# An antibody Fv against a Lactobacillales helix-turn-helix regulator

## The starting complex

The starting design was an antibody Fv that sat on a helix-turn-helix transcriptional regulator from Lactobacillales, making most of its contacts through VL. All structures and binding effects described here were calculated, and would need testing in the laboratory.

Target: MNKYRVAELRKKRGWTQEVLAEKANITVRTIQRIENGTDVSLDTLASISNALLVPVSELFERIDEEAKEVEIMDMSKTAYSTEI

Starting design: VH: EVQLQESGPSLVKPSQTLSLTCSVTGDSITNNDWSWIRKFPGNKLEYMGYISDNGNTYYHPSLKSRISITRDTSKNQYYLQLNSVTTEDTATYYCASDSGDVWGAGTTVTVSS VL: DIVLTQSPATLSVTPGDSVSLSCRASQSVDSDLHWYQQKSHESPRLLIKYANELNSGIPSRFSGSGSGTDFTLSINSVETEDFGMYFCQQVYFQPLTFGGGTKLEIK

In silico complex, binder last:
């Protein structure tokens, strides 16, 4: 079951579902179904992420964000991902 | 039970305005999105546009300069106005819920001089 | 505008046959495709919504499948009341568009 942050990201911009639908070139009905949890194709998620100007990865619900943000960086050699 | 019924003229002259009414019974028009669809001779269906539950509209780009969809919530009716008609606008016109669940019976409009 | 190509244009069958009707979209519409039946002198009747969801009150002999660009309406054991026109409609892109239809007729 997919959890999408579409409604959250849309509201943060002050957009109605109609505005997002127009920007994504998708019907309002499809946006409504996505925000109610309907599974959609990766291509549809890409269209929405492009309209929101975020990577597709940002559309998914974040779980354990602190555990996932640690990565290895060339300067510090500190991992930003999975190590912590 | 939701029911839709189209009404309006069956004959319109070229260059005139086609005006149709959809009367909705069994629910308030503020509870749904409502569309107009037409079927041309030869069985081609064309989605013309809708009016939403809060009064916002969408129009097919090819009709945008000449179409208007409006409503009167006190009469529970919504309307189609198509300006500057030609013989190519001859069709059967349907009102329908935008979901496609409920359709009117259709009204045939002929555009002829 | 998204073009929906329905095939065959006409399908002649005997009651009791099982049939499949094709709808092909010019680009992906995800699963946002509806199927309608229209009999002579009647308004369209919604059979299948969103590719595979059977509409309330529609007999279970009707089913839909597919996603993206290729969609199928299946009728298991055609009954005499099933003859008429069948249209697909995409509800993914504005403007919404219909296919040209398939006529199901008695052989």
């Amino acid at each position: 079951m997919n959890k999408y942050r579409v409604a959250e990201l849309r509201k943060k911009r002050g957009w109605t579902q109609e505005v997002l639908a127009e920007k994504a070139n998708i019907t309002v009905r499809t946006i409504q179904r996505i925000e109610n949890g309907t599974d959609v194709s990766l291509d549809t998620l890409a269209s929405i992420s492009n309209a929101l100007l975020v990577p597709v990865s940002e559309l998914f619900e974040r779980i354990d964000e602190e555990a996932k943000e640690v990565e290895i960086m060339d300067m510090s050699k500190t991992a930003y991902s999975t190590e912590i | 039970e939701v029911q839709l019924q189209e009404s309006g003229p069956s004959l319109v002259k070229p260059s005139q305005t086609l005006s149709l009414t959809c009367s909705v019974t069994g629910d308030s028009i503020t509870n749904n999105d409502w569309s107009w669809i037409r079927k041309f001779p030869g069985n081609k269906l064309e989605y013309m546009g809708y009016i939403s539950d809060n009064g916002n509209t969408y129009y097919h780009p090819s009709l945008k300069s000449r179409i208007s969809i409006t409503r009167d919530t006190s009469k529970n009716q919504y309307y189609l106005q198509l300006n500057s008609v030609t013989t190519e606008d001859t069709a059967t016109y349907y009102c329908a819920s935008d979901s496609g669940d409920v359709w009117g019976a259709g009204t045939t409009v002929t555009v002829s001089s | 505008d998204i073009v929906l190509t329905q095939s065959p244009a006409t399908l002649s069958v005997t009651p009791g046959d099982s049939v499949s009707l094709s709808c092909r979209a010019s680009q992906s519409v995800d699963s946002d495709l509806h199927w309608y039946q229209q009999k002579s002198h009647e308004s369209p009747r919604l059979l299948i919504k969103y590719a595979n969801e059977l509409n309330s009150g529609i007999p279970s002999r009707f089913s839909g499948s597919g996603s993206g660009t290729d969609f199928t309406l299946s009728i298991n054991s055609v009954e005499t009341e099933d003859f008429g026109m069948y249209f697909c409609q995409q509800v993914y892109f504005q403007p919404l568009t219909f296919g040209g239809g398939t006529k199901l007729e008695i052989k």

Residues are numbered sequentially along each chain, without an antibody numbering scheme.

CDR-L3 lay along the target's Asn25–Thr27 loop, where the backbones of VL Val91 and Tyr92 hydrogen-bonded to Thr27. From CDR-L1, VL Asp30 hydrogen-bonded to target Ser41 and Thr44, and VL Asp32 to target Thr30. Two arginines projected from a target helix: Arg29 formed a salt bridge with VH Asp33, while Arg33 paired with VL Glu53 and rested against VL Tyr50.

## The VL loops

The first mutant combined VH p.Asn54Tyr with VL p.Glu53Gln, p.Tyr92Met and p.Phe93Tyr. VH Asn54 had grazed target Glu18, and VL Glu53 had paired with Arg33. VL Tyr92 had packed against target Ile26, Thr30 and Thr44, also hydrogen-bonding to Thr44, and VL Phe93 had leaned on Asn25.

Predicted affinity decreased. VH Tyr54 now packed on Glu18, VL Tyr93 moved to Ile26, and VL Asp32 picked up a salt bridge to Arg33. However, VL Gln53 made no lasting contact, and VL Met92 lost both the Ile26 packing and the Thr44 hydrogen bond. These losses may have outweighed the additions, and the starting design remained the baseline.

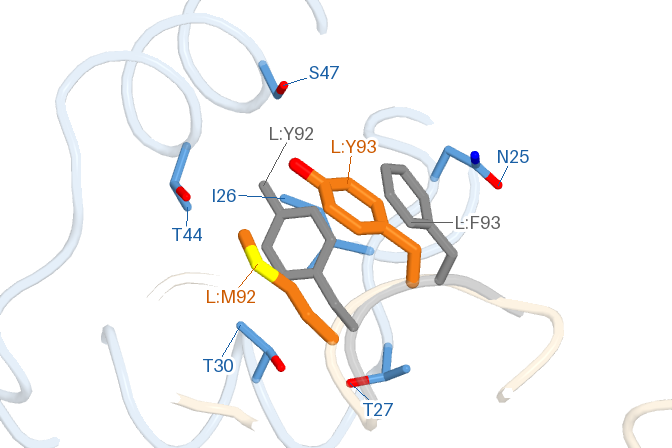
VL p.Tyr92Met and p.Phe93Tyr near target Asn25, Ile26, Thr30 and Thr44, with old side chains in gray, new ones in orange and target residues in blue. In every panel, a dashed line is a polar contact in that particular model; a bond that most other predictions lack is treated as absent in the text.

Next came VH p.Asp98Asn with VL p.Asp30Leu, p.Asp32Leu and p.Leu96Gln. The two VL aspartates had supplied hydrogen bonds to target Ser41, Thr44 and Thr30, whereas VH Asp98 and VL Leu96 had only brushed Arg29 and Thr27, respectively. The result was a large predicted loss, and the Fv could not be placed reliably. Leucine side chains cannot accept hydrogen bonds, so stripping CDR-L1 of its polar contacts was a plausible cause.

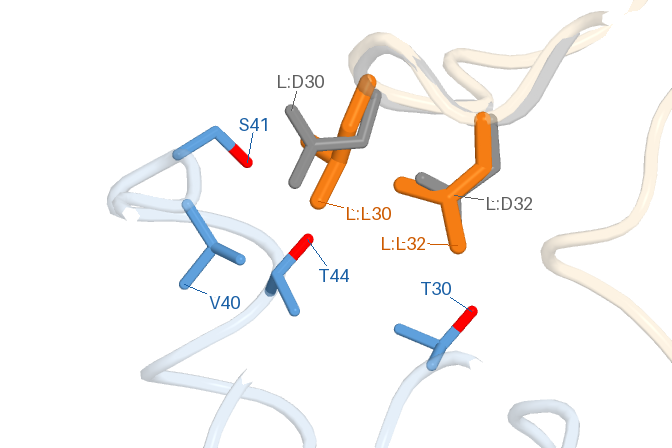
VL p.Asp30Leu and p.Asp32Leu, overlaid on the baseline pose, near target Thr30, Ser41 and Thr44.

VL p.Phe93Pro, tested alone, replaced the ring that lay against target Asn25. It was expected to reduce affinity sharply, and gave no trustworthy binding pose. Proline restricts the backbone and lacks an amide hydrogen, so it may have distorted the adjacent stretch of CDR-L3 that bonded to target Thr27.

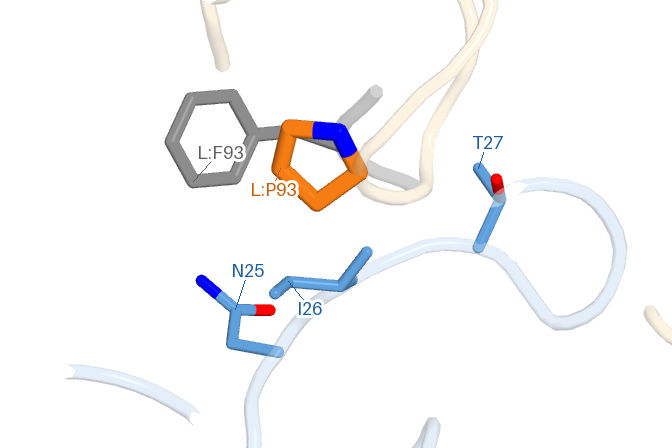
VL p.Phe93Pro, overlaid on the baseline pose, beside target Asn25, Ile26 and Thr27.

## Around the target's Arg29 and Arg33

Another mutant carried VH p.Asn56Gln, VH p.Asp98Arg and VL p.Asp32Glu. The two VH residues had been in marginal contact with target Glu18 and Arg29, respectively, and VL Asp32 had hydrogen-bonded to Thr30. This combination ranked lower, with an uncertain pose. A positive charge introduced near Arg29 could have been repelled, although the three effects could not be separated.

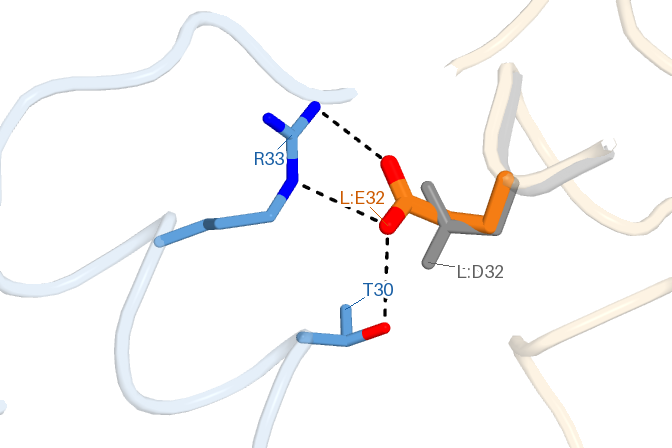
VL p.Asp32Glu with target Thr30 and Arg33.

VH p.Ser99Gly removed a CDR-H3 side chain that had only skimmed target Arg29. The mutation was predicted to be deleterious. Gly99 made no stable contact, while neighboring VH Asp98 gained a salt bridge to Arg29. The contacts did not account for the loss, though glycine may have made this short loop too flexible.

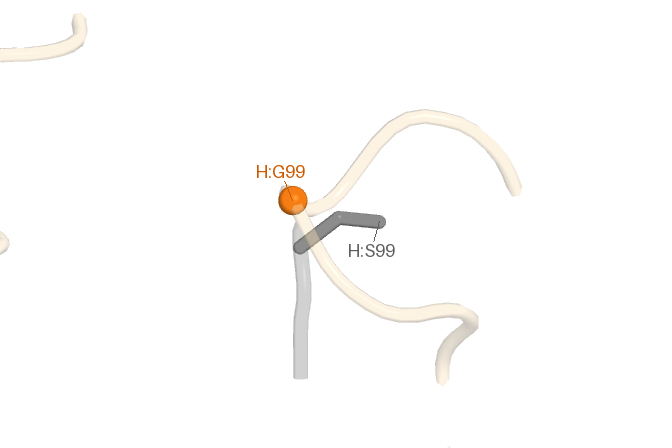
VH p.Ser99Gly, with no target residue close enough to be drawn.

VL p.Asp32Glu was then tested by itself, lengthening the acid that hydrogen-bonded to target Thr30 by one methylene. It produced a large predicted gain and became the baseline. Glu32 kept the hydrogen bond, packed against Thr30 and formed a salt bridge with Arg33. The extra reach apparently let one side chain serve both target residues. Its companion mutations in the earlier triple mutant had probably masked this benefit.

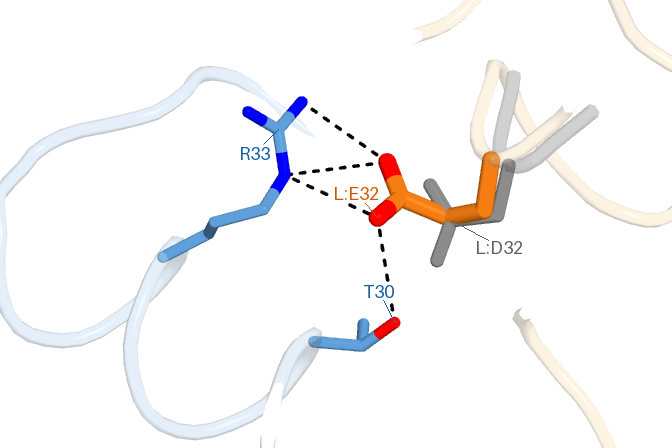
VL p.Asp32Glu beside target Thr30 and Arg33.

In this baseline, VH Asp98 formed a salt bridge with target Arg29, and VH p.Asp98Tyr exchanged it for an aromatic residue. The mutant ranked lower. Tyr98 packed against Arg29, but in this setting the ring seemingly did not make up for the lost charge pairing.

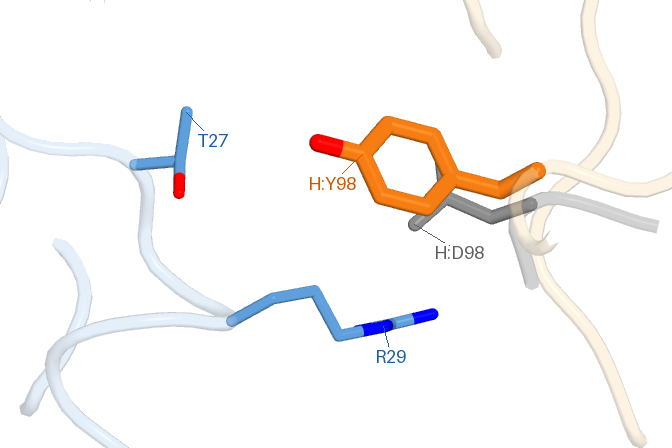
VH p.Asp98Tyr with target Thr27 and Arg29.

The same VH p.Asp98Tyr was next combined with VH p.Ile29Val, VH p.Ser99Asp and VL p.Val91Glu. Besides the Asp98 salt bridge, the only steady contact among these positions had been the hydrogen bond from the VL Val91 backbone to target Thr27.

Predicted affinity increased, and all four mutations entered the baseline. VL Glu91 bonded through its backbone to both Thr27 and Thr30 and packed on Arg29. VH Tyr98 also packed on Arg29, VH Asp99 lightly touched it, and VH Val29 made no steady contact. Since Tyr98 alone had ranked lower, the gain probably depended on its partners. The two new acids may have restored negative charge around Arg29, even though neither formed a salt bridge.

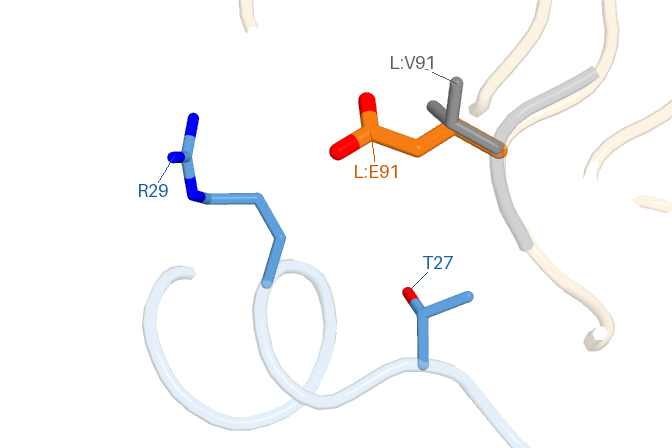
VL p.Val91Glu with target Thr27 and Arg29.

## CDR-L3 and the surrounding loops

VH p.Asp33Gly and p.Tyr98Ser were introduced together with VL p.Asp30Gly and p.Tyr92Arg. Both VH residues had engaged target Arg29. VL Asp30 had contacted Val40, Ser41 and Thr44, and VL Tyr92 had covered Ile26, Thr30 and Thr44. Predicted affinity fell steeply, and no dependable pose emerged. Shrinking three contact residues and putting a charge in place of a packed ring probably weakened several parts of the interface at once.

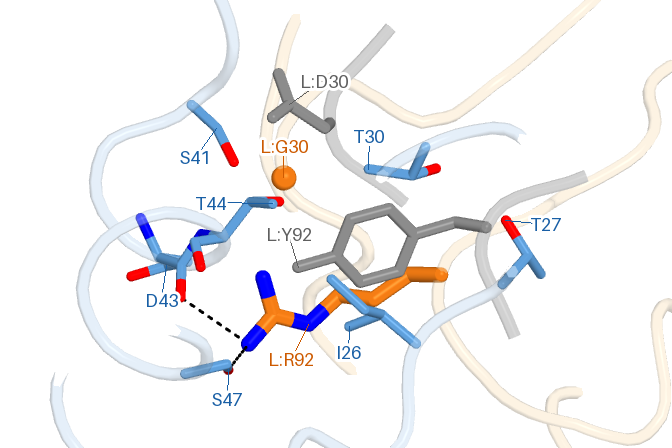
VL p.Tyr92Arg and p.Asp30Gly near target Ile26, Thr30, Ser41 and Thr44.

VH p.Asp53His altered a CDR-H2 residue with no persistent target contact. It was predicted to be neutral and was not carried forward. His53 did not engage the target either, consistent with a position outside the interface.

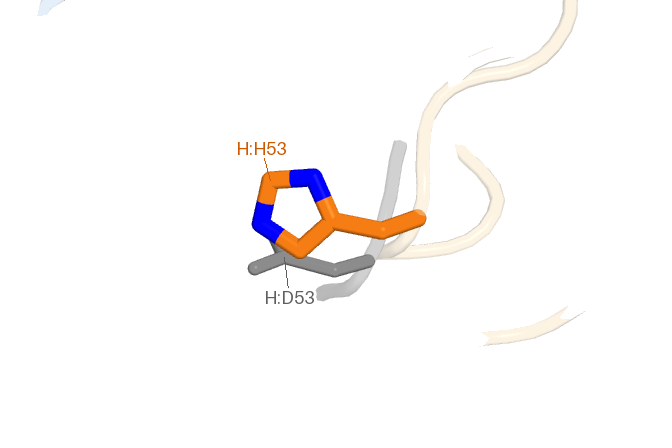
VH p.Asp53His, with no target residue near enough to show.

The next mutant joined VH p.Asn54Lys to VL p.Tyr92Phe and p.Phe93Gln. VH Asn54 had grazed target Glu18, VL Tyr92 had offered its ring and a hydrogen bond to Thr44, and VL Phe93 now only brushed Asn25 and Thr27.

The set was expected to enhance affinity, and all three mutations joined the baseline. VL Gln93 packed on Asn25 and hydrogen-bonded to its backbone. VL Phe92 gave up the Thr44 hydrogen bond and Thr30 packing, but still lay against Ile26 and Thr44 and kept its backbone bond to Thr27. VH Lys54 had no steady partner. The glutamine amide, well suited to an exposed loop backbone, was a plausible contributor, but it was not tested alone.

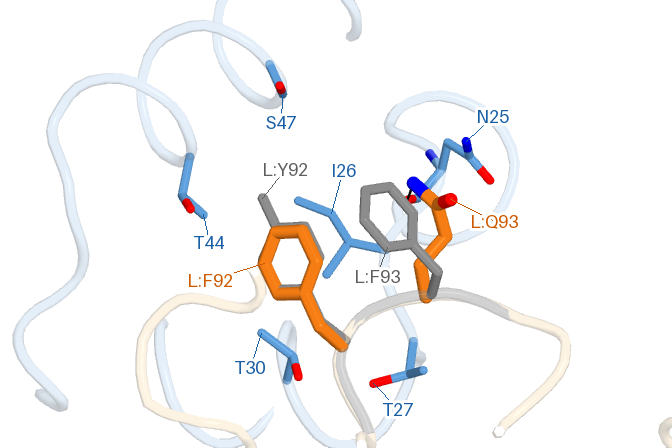
VL p.Tyr92Phe and p.Phe93Gln near target Asn25, Ile26, Thr27 and Thr44.

## The CDR1 loops and their neighbors

VL p.Asp30Tyr replaced the acid that packed on target Val40 and Ser41 and hydrogen-bonded to the Ser41 backbone and to the Ser41 and Thr44 side chains. This single change was predicted to be strongly deleterious, leaving the pose unresolved. A bulky phenol probably could not reproduce the compact carboxylate's several hydrogen bonds.

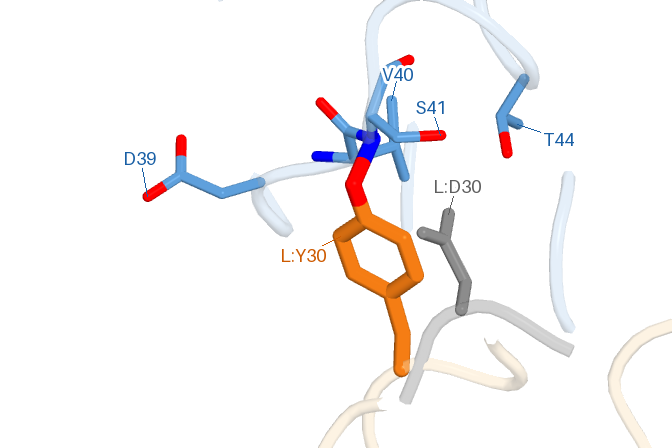
VL p.Asp30Tyr, overlaid with target Asp39, Val40, Ser41 and Thr44.

A further mutant combined VH p.Asp33Ser, p.Tyr98Phe and p.Asp99Met with VL p.Phe92Asn. The three VH residues had respectively paired with, packed on and brushed target Arg29, while VL Phe92 had covered Ile26 and Thr44.

It ranked far lower. VH Phe98 and Met99 packed on Arg29, but VH Ser33 lost contact, and VL Asn92 retained only the backbone bond to Thr27. VL Glu32 let go of Thr30, and VL Gln93 lost its bond to Asn25. New hydrogen bonds from VL Ser28, Tyr50 and Gln94 evidently did not compensate. Removing the VL ring and two acids near Arg29 may have shifted the whole fit.

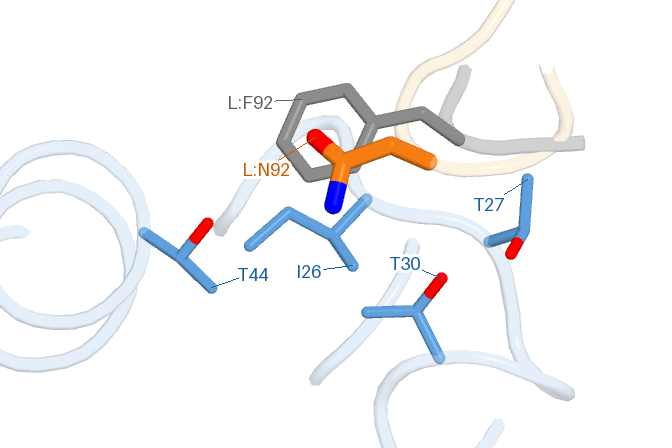
VL p.Phe92Asn with target Ile26, Thr27, Thr30 and Thr44.

VH p.Asp33Glu and VL p.Asp30Glu lengthened the acids facing target Arg29 and Ser41/Thr44, respectively, while VL p.Leu96Tyr enlarged a residue that had skimmed Thr27. A large predicted loss followed. Both glutamates kept their predecessors' contacts, and VL Glu32 added packing on Arg33. VL Tyr96 packed on Thr27, which VL Gln94 ceased to touch. These modest changes did not explain the size of the drop, though three larger side chains may have crowded the interface.

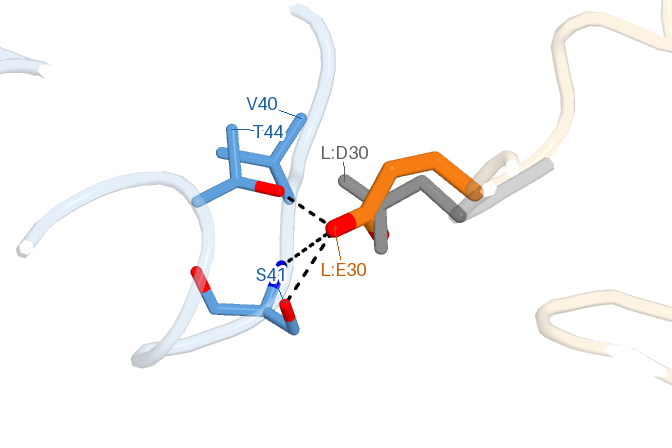
VL p.Asp30Glu with target Val40, Ser41 and Thr44.

VH p.Asp33Leu put a hydrophobic side chain in place of the acid paired with target Arg29. Predicted affinity was essentially unchanged, and the baseline was kept. Leu33 made only glancing contact with Arg29, suggesting that the salt bridge contributed little net benefit here, perhaps because other acids lay nearby.

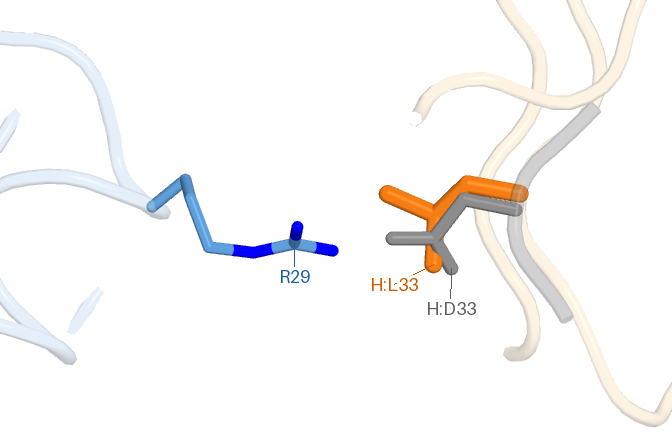
VH p.Asp33Leu beside target Arg29.

## What the predictions favor

The best design carried VH p.Ile29Val, p.Asn54Lys, p.Asp98Tyr and p.Ser99Asp, together with VL p.Asp32Glu, p.Val91Glu, p.Tyr92Phe and p.Phe93Gln. It ranked far higher than the start, with a confidently modelled interface.

Final design: VH: EVQLQESGPSLVKPSQTLSLTCSVTGDSVTNNDWSWIRKFPGNKLEYMGYISDKGNTYYHPSLKSRISITRDTSKNQYYLQLNSVTTEDTATYYCASYDGDVWGAGTTVTVSS VL: DIVLTQSPATLSVTPGDSVSLSCRASQSVDSELHWYQQKSHESPRLLIKYANELNSGIPSRFSGSGSGTDFTLSINSVETEDFGMYFCQQEFQQPLTFGGGTKLEIK

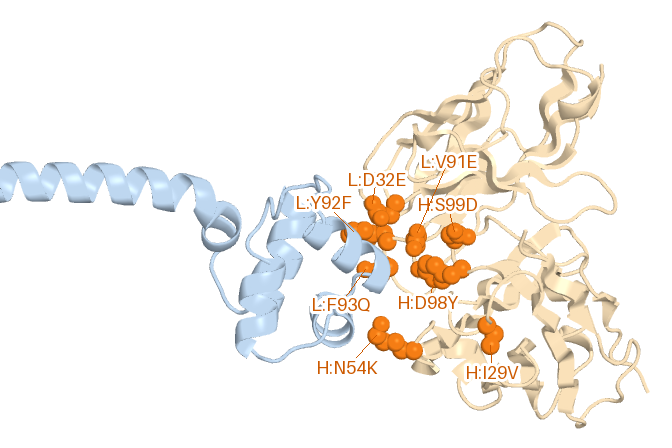
The final complex, with the target in pale blue, the binder in pale orange and side chains that differ from the start as orange spheres.

The predictions favored two acids of different lengths in CDR-L1. Glutamate at VL 32, spanning target Thr30 and Arg33, gave the only gain traced to a single mutation. Aspartate suited VL 30, against target Ser41 and Thr44. Every mutant that replaced it ranked far lower, although only tyrosine was tested alone.

In CDR-L3, the favored arrangement kept the backbone bonded to target Thr27, an aromatic ring at VL 92 over Ile26 and Thr44, and glutamine at VL 93 beside Asn25. Target Arg29 was best accommodated by packing from VH Tyr98 and VL Glu91 with negative charge nearby, while its salt bridge to VH Asp33 appeared replaceable. These side-chain preferences at VL 91–93 and VH 98 rested on combined mutations.

The predictions argued against bulk at VL 30, proline at VL 93, glycine at VH 99, and removing the acid at VH 98 without compensating changes nearby.